# Substitutions in a minibinder against an ABC transporter ATP-binding protein

Aromatic and aliphatic side chains lie among arginines and aspartates at this site, so a binder has to cover a greasy surface while accommodating the charges around it. The target is an ABC-2 type transport system ATP-binding protein from Actinomycetes, and the binder is a 72-residue miniprotein. All structures and binding changes here are computed by a model, not measured.

Target sequence: MTTSVRVTGLVKRHGRRLVLDGLDLSIGTGVTGLLGPNGAGKSTLLRCLATTLAPDTGSIRALGLDPARRDERTELRRRLGYLPQEPGPYPHFTAFDLVDYVAILKDMTDRRSRHREVRRVLAEVDLTDRAATRVRRLSGGMRRRLALAQALLGAPELLVLDEPTVGLDPEQRMRFRALVSRLGESRTVLLSTHQTEDVAALCERVVVLAGGRVAFDGTPAELAAVAAGHVWITASRPSGGLFWRTADGRYRVLDQRPPAAEPAEPSIEDGYLRCLGAAG

Starting binder: SMKKELKEFFDDFGKRTAKDFPLKKEGVYSYKFTFYSLSPDMDGEYETDVKRFYDKNGKFKKVEIKITKIIN

Modelled complex:
């Protein structure tokens, strides 16, 4: 496996809270999903990889570069695109203004070539016709595509996307996934999510983060397989364990086999929940 | 330089949006926003304070911009 990002023993505290606890991780080309509950350290890890937050100890090597060294950090930032979970408010900016502003912040100081690049990334996310539209008047789906456009400035080799599908309706989520899938064909894409549907639909690789550590690293099929032999279907309400009623009126039960239960094929969600239980 | 381009960006933005922030009297209209810079010269999180000045007739006079690094 060709490794685009290697994280070794990464530690980060916020106050007294240990958020990343000696984390080890390797990521290559394609779309990798970082899955885990809120508070598991996903955003902290992504900020460290995006070079917007320095870890306390441990090391990162991304695209062969060490962001702890100033010159290498500068070069990495040129080859990196970052979509934060919550972009700042930009009152009265048009879509063009936002992307142009970010391009300036990425040190694209030749005006003609910068504006050409702004137009290129807007086209890549299908927002050319909205370039003069104010950001506040864009739909939620358009705003997410605009945020991705700014992350694409400079044709980066590594994309770091923090909760990129949050707040999208199902159609907008599908369109956004199609775009990210296309980008991952030739780039390293790391996206965080707490939704297993994004993992199932989009990710070639999934990493489950729990308690500031990697609880699982593999394919979505391998994640589902973590729950092999641990998923049960029964007609009667179980007396214990984690269960829920399915649309056909039966109960799906994880781990504890109820009486007269049939085995069921595990899902990605079953495997994920099992990883969280084992980490706890 | 990045600082020069930011000044030109906000000057142009201020002129284009002058009528979006009308005052009917003399005064200053102020707003702030934050951005994160990955530039080698301005690494980190910054606050941009934009002040728009109006004359006694409520006409736009000028914009002043101050950029301050946010320190945690």
């Amino acid at each position: 496996m060709t490794t685009s990002v290697r994280v070794t023993g990464l530690v980060k505290r916020h106050g007294r809270r240990l958020v990343l606890d000696g984390l080890d991780l390797s990521i290559g080309t394609g779309v990798t999903g970082l899955l885990g509950p809120n508070g598991a350290g996903k955003s902290t890890l992504l900020r460290c990889l995006a070079t917007t937050l320095a870890p306390d100890t441990g090391s990162i090597r991304a695209l062969g570069l060490d962001p702890a060294r100033r010159d290498e950090r500068t070069e990495l930032r040129r080859r990196l695109g970052y979509l934060p979970q919550e972009p700042g408010p930009y009152p009265h900016f048009t879509a063009f203004d936002l992307v142009d502003y970010v391009a300036i912040l990425k040190d694209m100081t030749d005006r003609r070539s910068r504006h050409r690049e702004v137009r290129r990334v807007l086209a890549e996310v299908d927002l050319t016709d909205r370039a003069a539209t104010r950001v506040r008047r864009l739909s939620g789906g358009m705003r997410r595509r605009l945020a991705l456009a700014q992350a694409l400035l400079g044709a980066p080799e590594l994309l770091v996307l923090d909760e990129p599908t949050v707040g999208l309706d199902p159609e907008q989520r599908m369109r956004f996934r199609a775009l990210v899938s296309r980008l991952g064909e030739s780039r390293t894409v790391l996206l965080s999510t707490h939704q297993t549907e994004d993992v199932a639909a989009l990710c070639e690789r999934v990493v489950v983060l729990a308690g500031g550590r990697v609880a699982f690293d593999g394919t979505p099929a391998e994640l589902a397989a973590v729950a092999a032999g641990h998923v049960w279907i029964t007609a009667s309400r179980p007396s214990g364990g984690l269960f829920w009623r399915t649309a056909d009126g039966r109960y799906r039960v994880l781990d504890q086999r109820p009486p007269a239960a049939e085995p069921a094929e595990p899902s990605i969600e079953d495997g994920y929940l099992r990883c969280l239980g084992a980490a706890g | 330089s990045m600082k020069k381009e930011l000044k030109e960006f906000f000057d142009d933005f201020g002129k284009r949006t002058a009528k979006d922030f009308p005052l009917k009297k003399e005064g200053v209209y102020s707003y702030k926003f934050t951005f994160y810079s990955l530039s080698p010269d301005m690494d980190g999180e910054y606050e941009t304070d934009v002040k728009r000045f109006y004359d006694k007739n409520g006409k736009f006079k000028k914009v002043e911009i101050k950029i301050t690094k946010i320190i945690n």

Each round alters the parent sequence, meaning the best binder so far. Substituted residues always belong to the binder.

## Round 1: glutamine in place of Glu5

Glu5, on the binder's helix, lies against target Ile104 and Thr109 and forms a salt bridge with Arg114. Glutamine is predicted to leave binding about the same and is not kept. It retains the packing and hydrogen-bonds to Arg114, which may compensate for the lost charge.

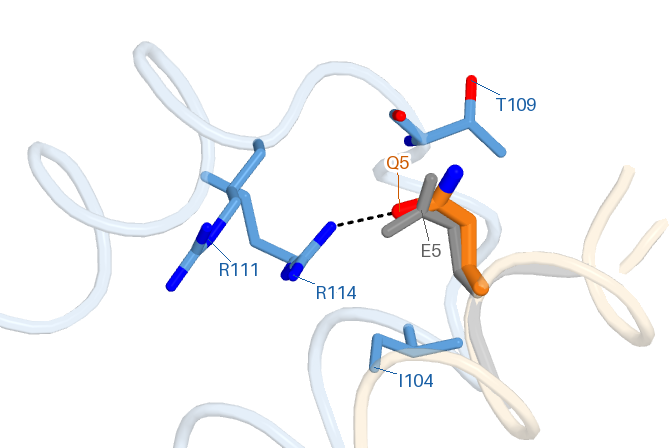
Glutamine (orange) in place of Glu5 (gray), with target Ile104, Thr109, Arg111 and Arg114 in blue. These views use one predicted model apiece and draw its polar contacts as dashes; the text follows the consensus of the predictions, so the two can differ.

## Round 2: tyrosine in place of Asp43

The loop residue Asp43 pairs with target Arg77. The calculation is indifferent to tyrosine, so aspartate stays. Tyrosine rests against Arg77 and hydrogen-bonds to it, apparently an even trade for the salt bridge.

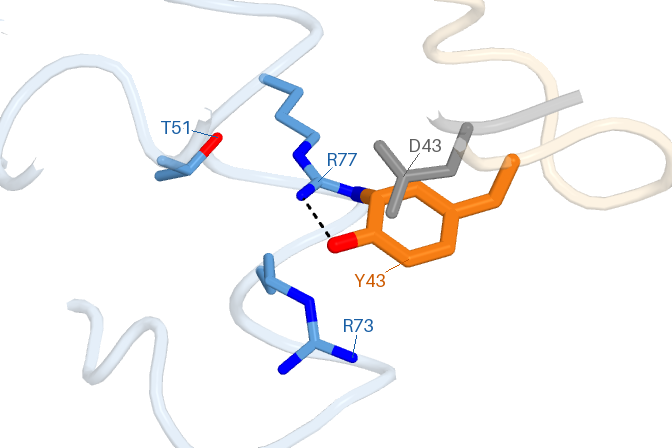
Tyrosine in place of Asp43, with target Thr51, Arg73 and Arg77.

## Round 3: isoleucine in place of Phe13

From the helix, Phe13 contacts target His92 and Phe93. Isoleucine is expected neither to help nor to hurt and is not adopted. It meets target Phe93 and Asp97, suggesting that a nonpolar side chain can serve here without a ring.

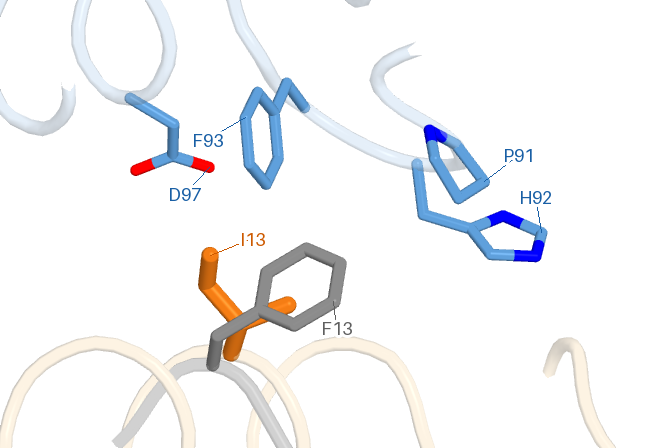
Isoleucine in place of Phe13, with target His92, Phe93 and Asp97.

## Round 4: valine in place of Ser39

Ser39, in a loop, only grazes target Leu105 and Asp107. Predicted binding hardly moves, and serine remains. Valine fits more closely against both residues, but the added contact seems to be worth little.

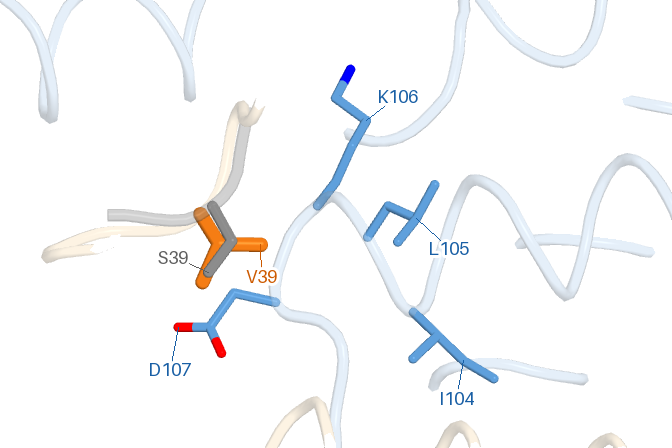
Valine in place of Ser39, with target residues Ile104 through Asp107.

## Round 5: histidine in place of Leu6, tyrosine in place of Phe10, leucine in place of Asp43

On the helix, Leu6 touches target Tyr101, Ile104 and Leu105, and Phe10 touches target Phe93 and Tyr101. Asp43 pairs with target Arg77. The combination is strongly disfavored by the calculation and is dropped. The variant cannot be placed reliably, so its contacts are unknown. Polar groups may be costly in the hydrophobic patch, though no single substitution can be blamed.

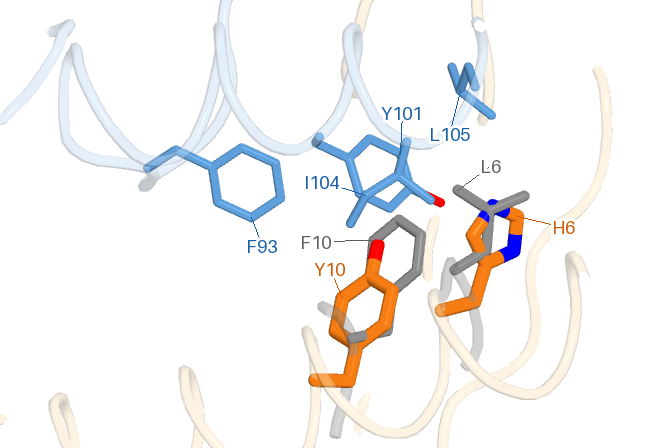
Histidine in place of Leu6 and tyrosine in place of Phe10, with target Phe93, Tyr101, Ile104 and Leu105.

## Round 6: tyrosine in place of Leu38

Leu38 reaches from a loop to target Arg77. Tyrosine is predicted to strengthen binding, and this variant becomes the parent sequence. Tyr38 lies against target Thr52, Arg77 and Lys106, hydrogen-bonds to the Ala50 backbone, and shares a main-chain hydrogen bond with Leu105. A larger ring with a polar tip probably suits this partly polar surface.

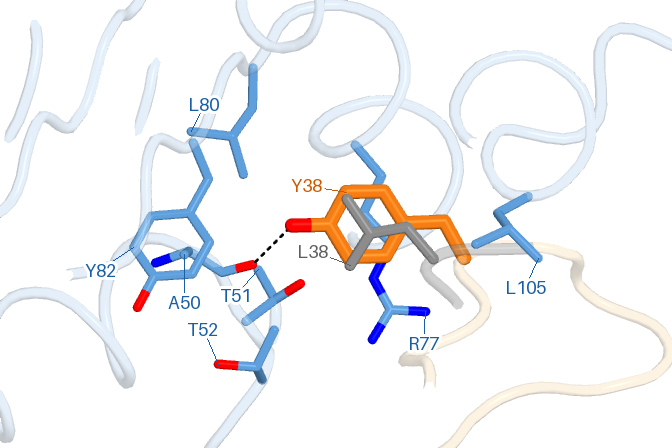
Tyrosine in place of Leu38, with target Ala50, Thr52, Arg77 and Leu105.

## Round 7: threonine in place of Phe10, asparagine in place of Phe21, phenylalanine in place of Pro40

Phe10 meets target Phe93 and Tyr101. In the loops, Phe21 touches target His92, and Pro40 has a backbone hydrogen bond to target Arg70. The variant is expected to be a weaker binder and is set aside. Phe40 contacts target Arg70 and Thr74, but Thr10 and Asn21 make no lasting contact, and binder Tyr38 loses its hydrogen bonds. Reduced aromatic packing is one plausible cause.

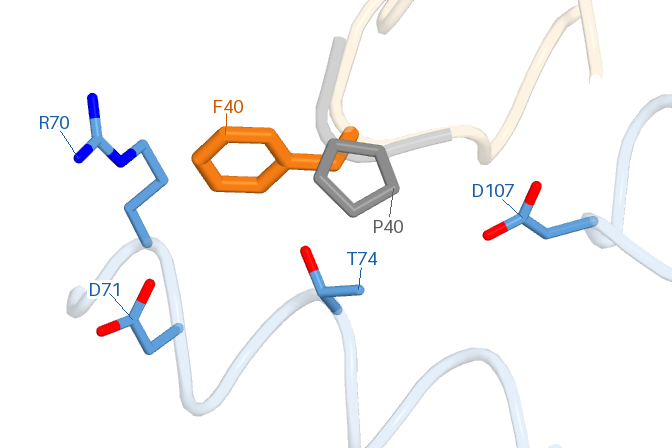
Phenylalanine in place of Pro40, with target Arg70, Asp71, Thr74 and Asp107.

## Round 8: glutamate in place of Pro40

Pro40, with its backbone bond to target Arg70, now changes alone. Glutamate is expected to hurt, so proline stays. That bond survives, but binder Tyr38 loses its bond to target Ala50. Proline's rigidity may help to shape the loop.

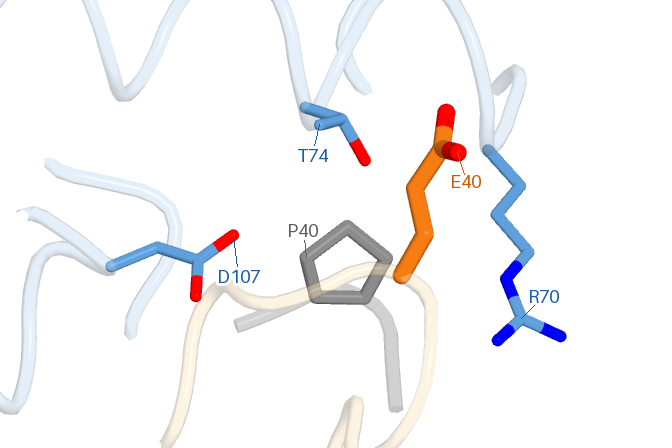
Glutamate in place of Pro40, with target Arg70, Thr74 and Asp107.

## Round 9: asparagine in place of Met2

Near the start of the helix, Met2 covers target Ile104 and Leu105. The calculation has no clear preference, and methionine remains. Asparagine touches Ile104 and hydrogen-bonds to its backbone, perhaps offsetting the loss of the links from Glu5 to target Arg114 and from Tyr38 to target Ala50.

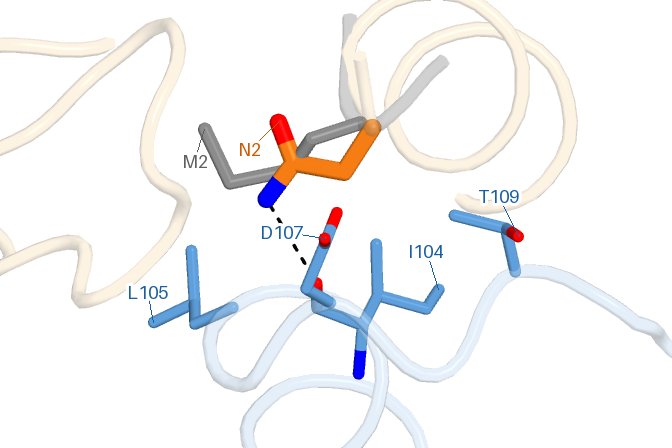
Asparagine in place of Met2, with target Ile104, Leu105, Asp107 and Thr109.

## Round 10: tryptophan in place of Phe9, methionine in place of Asp20, tryptophan in place of Tyr38

The helix residue Phe9 nestles among target Phe93, Asp97, Asp100, Tyr101 and Ile104. In the loops, Asp20 pairs with target Arg134, and Tyr38 holds the surface around target Arg77. Predicted binding is essentially unchanged, and the parent sequence stands. Trp9 keeps most of the packing and hydrogen-bonds to target Asp100, while Met20 leans on target Arg134. Trp38 exchanges target Ala50 and Thr52 for Leu80 and Tyr82. Larger rings seem to fit, although opposing effects could be cancelling.

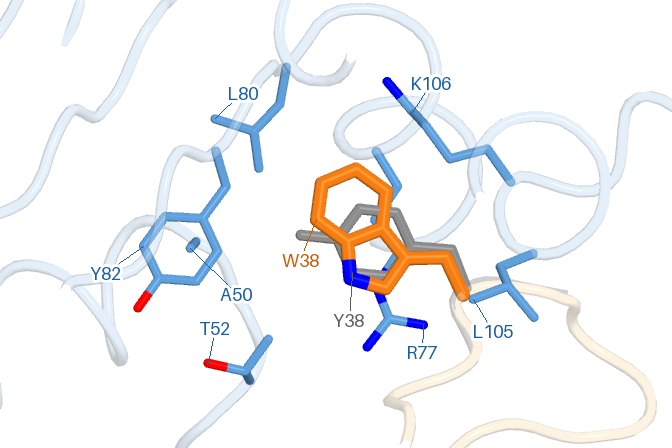
Tryptophan in place of Tyr38, with target Arg77, Leu80, Tyr82 and Lys106.

## Round 11: phenylalanine in place of Glu5, valine in place of Phe9, threonine in place of Tyr36

Glu5 pairs with target Arg114, and Phe9 sits in the hydrophobic patch. Tyr36, on the first strand, touches target Thr52 and hydrogen-bonds to the Thr51 backbone. These substitutions are predicted to weaken binding sharply and are discarded. No dependable bound structure emerges. Valine may be too small to replace the ring, but the other changes could matter too.

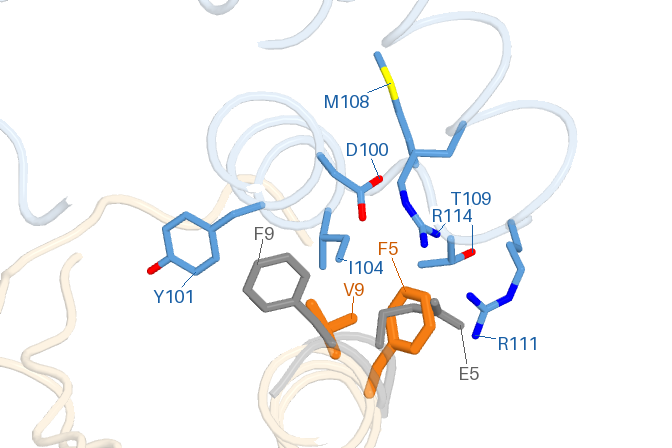
Valine in place of Phe9 and phenylalanine in place of Glu5, with target Tyr101, Ile104 and Arg114.

## Round 12: valine in place of Arg16

Arg16 extends from the helix to form a salt bridge with target Asp97. The valine variant is expected to be a much weaker binder, so arginine stays. Short and uncharged, valine has no stable contact with the target. Since it is the only substitution, the charge pair is probably important.

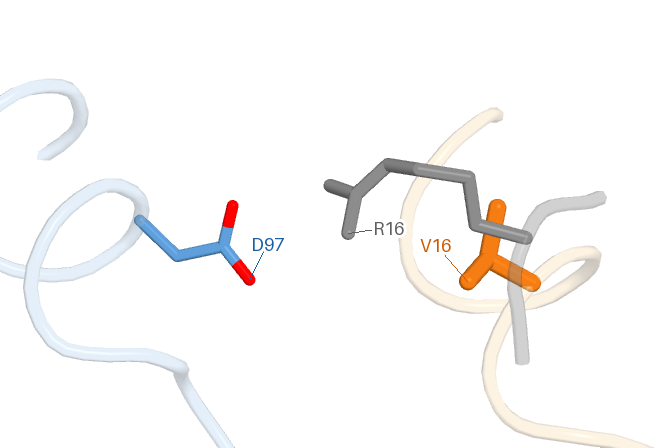
Valine in place of Arg16, with target Asp97.

## Round 13: serine in place of Phe21, glutamine in place of Tyr31, lysine in place of Ile71

Phe21 touches target His92, whereas Tyr31 on the first strand and Ile71 near the C-terminus have no consistent target partner. The set is favored by the calculation and joins Tyr38 in the parent sequence. Gln31 merely brushes target His92, and Ser21 and Lys71 make no lasting contact. Elsewhere, Met2 gains target Asp107 and Asp43 pairs with target Arg70, while binder Asp20, Tyr36 and Tyr38 lose contacts. These mixed shifts do not clearly explain the gain.

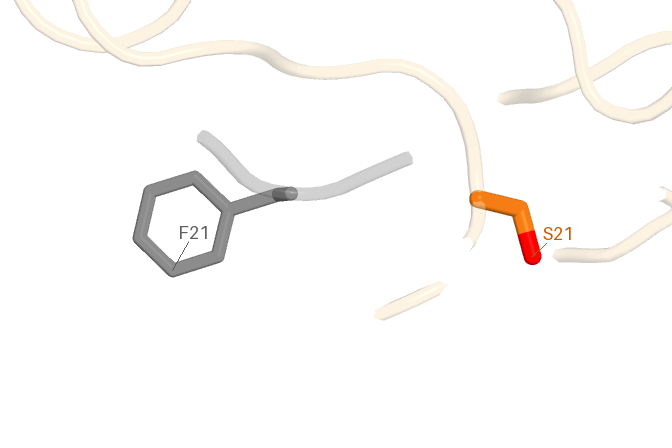
Serine in place of Phe21, with the old binder laid onto the new pose.

## Round 14: leucine in place of Glu5, glutamine in place of Glu8, tyrosine in place of Phe9

Glu5 now pairs with target Arg111 and Arg114, its helix neighbor Glu8 also pairs with Arg111, and Phe9 occupies the hydrophobic patch. This set is expected to hurt considerably and is not kept. Leu5 still touches target Ile104 and Thr109, but the glutamates' salt bridges are gone. Tyr9 hydrogen-bonds to the backbone of target Asp97 and packs against only Tyr101 and Ile104. Lost charge pairing, poorer ring packing or both may be responsible.

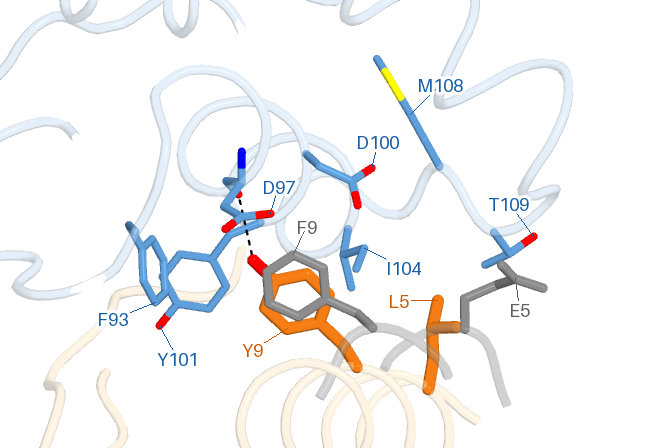
Tyrosine in place of Phe9 and leucine in place of Glu5, with target Asp97, Tyr101, Ile104 and Thr109.

## Round 15: valine in place of Ile65

Ile65, on the third strand, has no regular contact with the target. The calculation treats valine as equivalent, and isoleucine remains. Valine also stays out of the interface, which likely explains the tie.

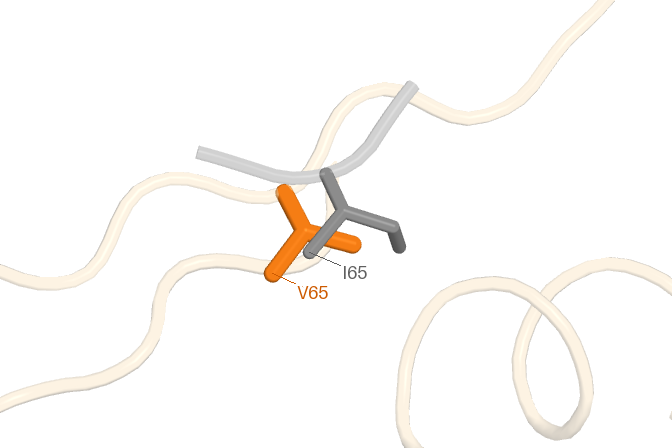
Valine in place of Ile65, with no target residue close enough to draw.

## Round 16: arginine in place of Glu5, tyrosine in place of Glu8, serine in place of Phe9

The glutamates engage target Arg111 and Arg114, while Phe9 covers the patch around target Tyr101. The variant is heavily disfavored by the calculation and is dropped. Its placement is too uncertain to read contacts from. Charge repulsion and the missing ring are plausible causes that this round cannot separate.

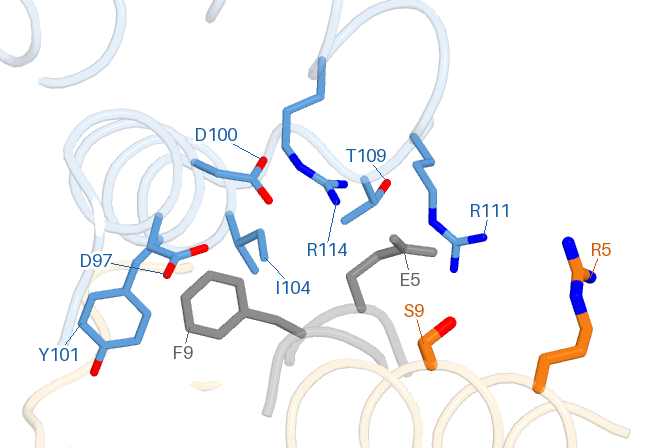
Serine in place of Phe9 and arginine in place of Glu5, laid onto the earlier design's pose, with target Tyr101, Ile104, Arg111 and Arg114.

## Round 17: isoleucine in place of Asp11

Asp11 lies on the helix without a lasting target partner. Isoleucine is predicted to make little difference and is not adopted. It does not engage the target either, and a new hydrogen bond from binder Tyr38 to target Arg77 brings no evident benefit.

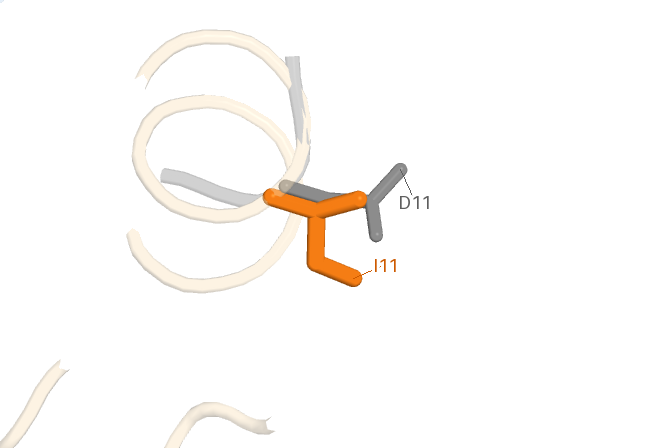
Isoleucine in place of Asp11, with no target residue close enough to draw.

## The resulting design and what the predictions favor

The best design comes from round 13 and carries Ser21, Gln31, Tyr38 and Lys71. Its interface is modelled with confidence, and it is expected to be a much stronger binder than the start.

Final binder: SMKKELKEFFDDFGKRTAKDSPLKKEGVYSQKFTFYSYSPDMDGEYETDVKRFYDKNGKFKKVEIKITKIKN

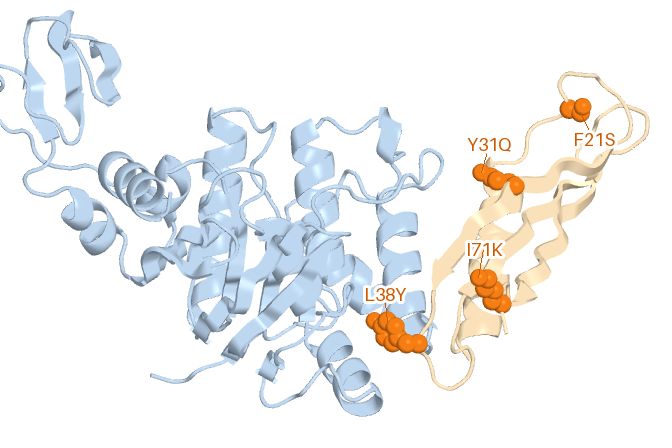
The final complex, with the target pale blue, the binder pale orange and side chains that differ from the start as orange spheres.

The predictions favor a helix whose nonpolar face, formed by Leu6, Phe9, Phe10 and Phe13, covers target Phe93, Tyr101, Ile104 and Leu105, supported by binder Phe33 and Phe35. Position 13 accepts isoleucine, and position 9 appears to accept tryptophan. In the loop, they favor tyrosine over leucine at position 38, beside target Arg77, and proline at position 40.

Complementary charges border this face. The clearest case is binder Arg16 opposite target Asp97. Binder Glu5 and Glu8 face the target's Arg111 and Arg114, although glutamine does about as well at position 5.

On single substitutions, the calculation argues against valine at position 16 and glutamate at position 40. Less directly, since the changes come in groups, it argues against small or more polar side chains at positions 6, 9 and 10, and against removing Glu5 and Glu8 together.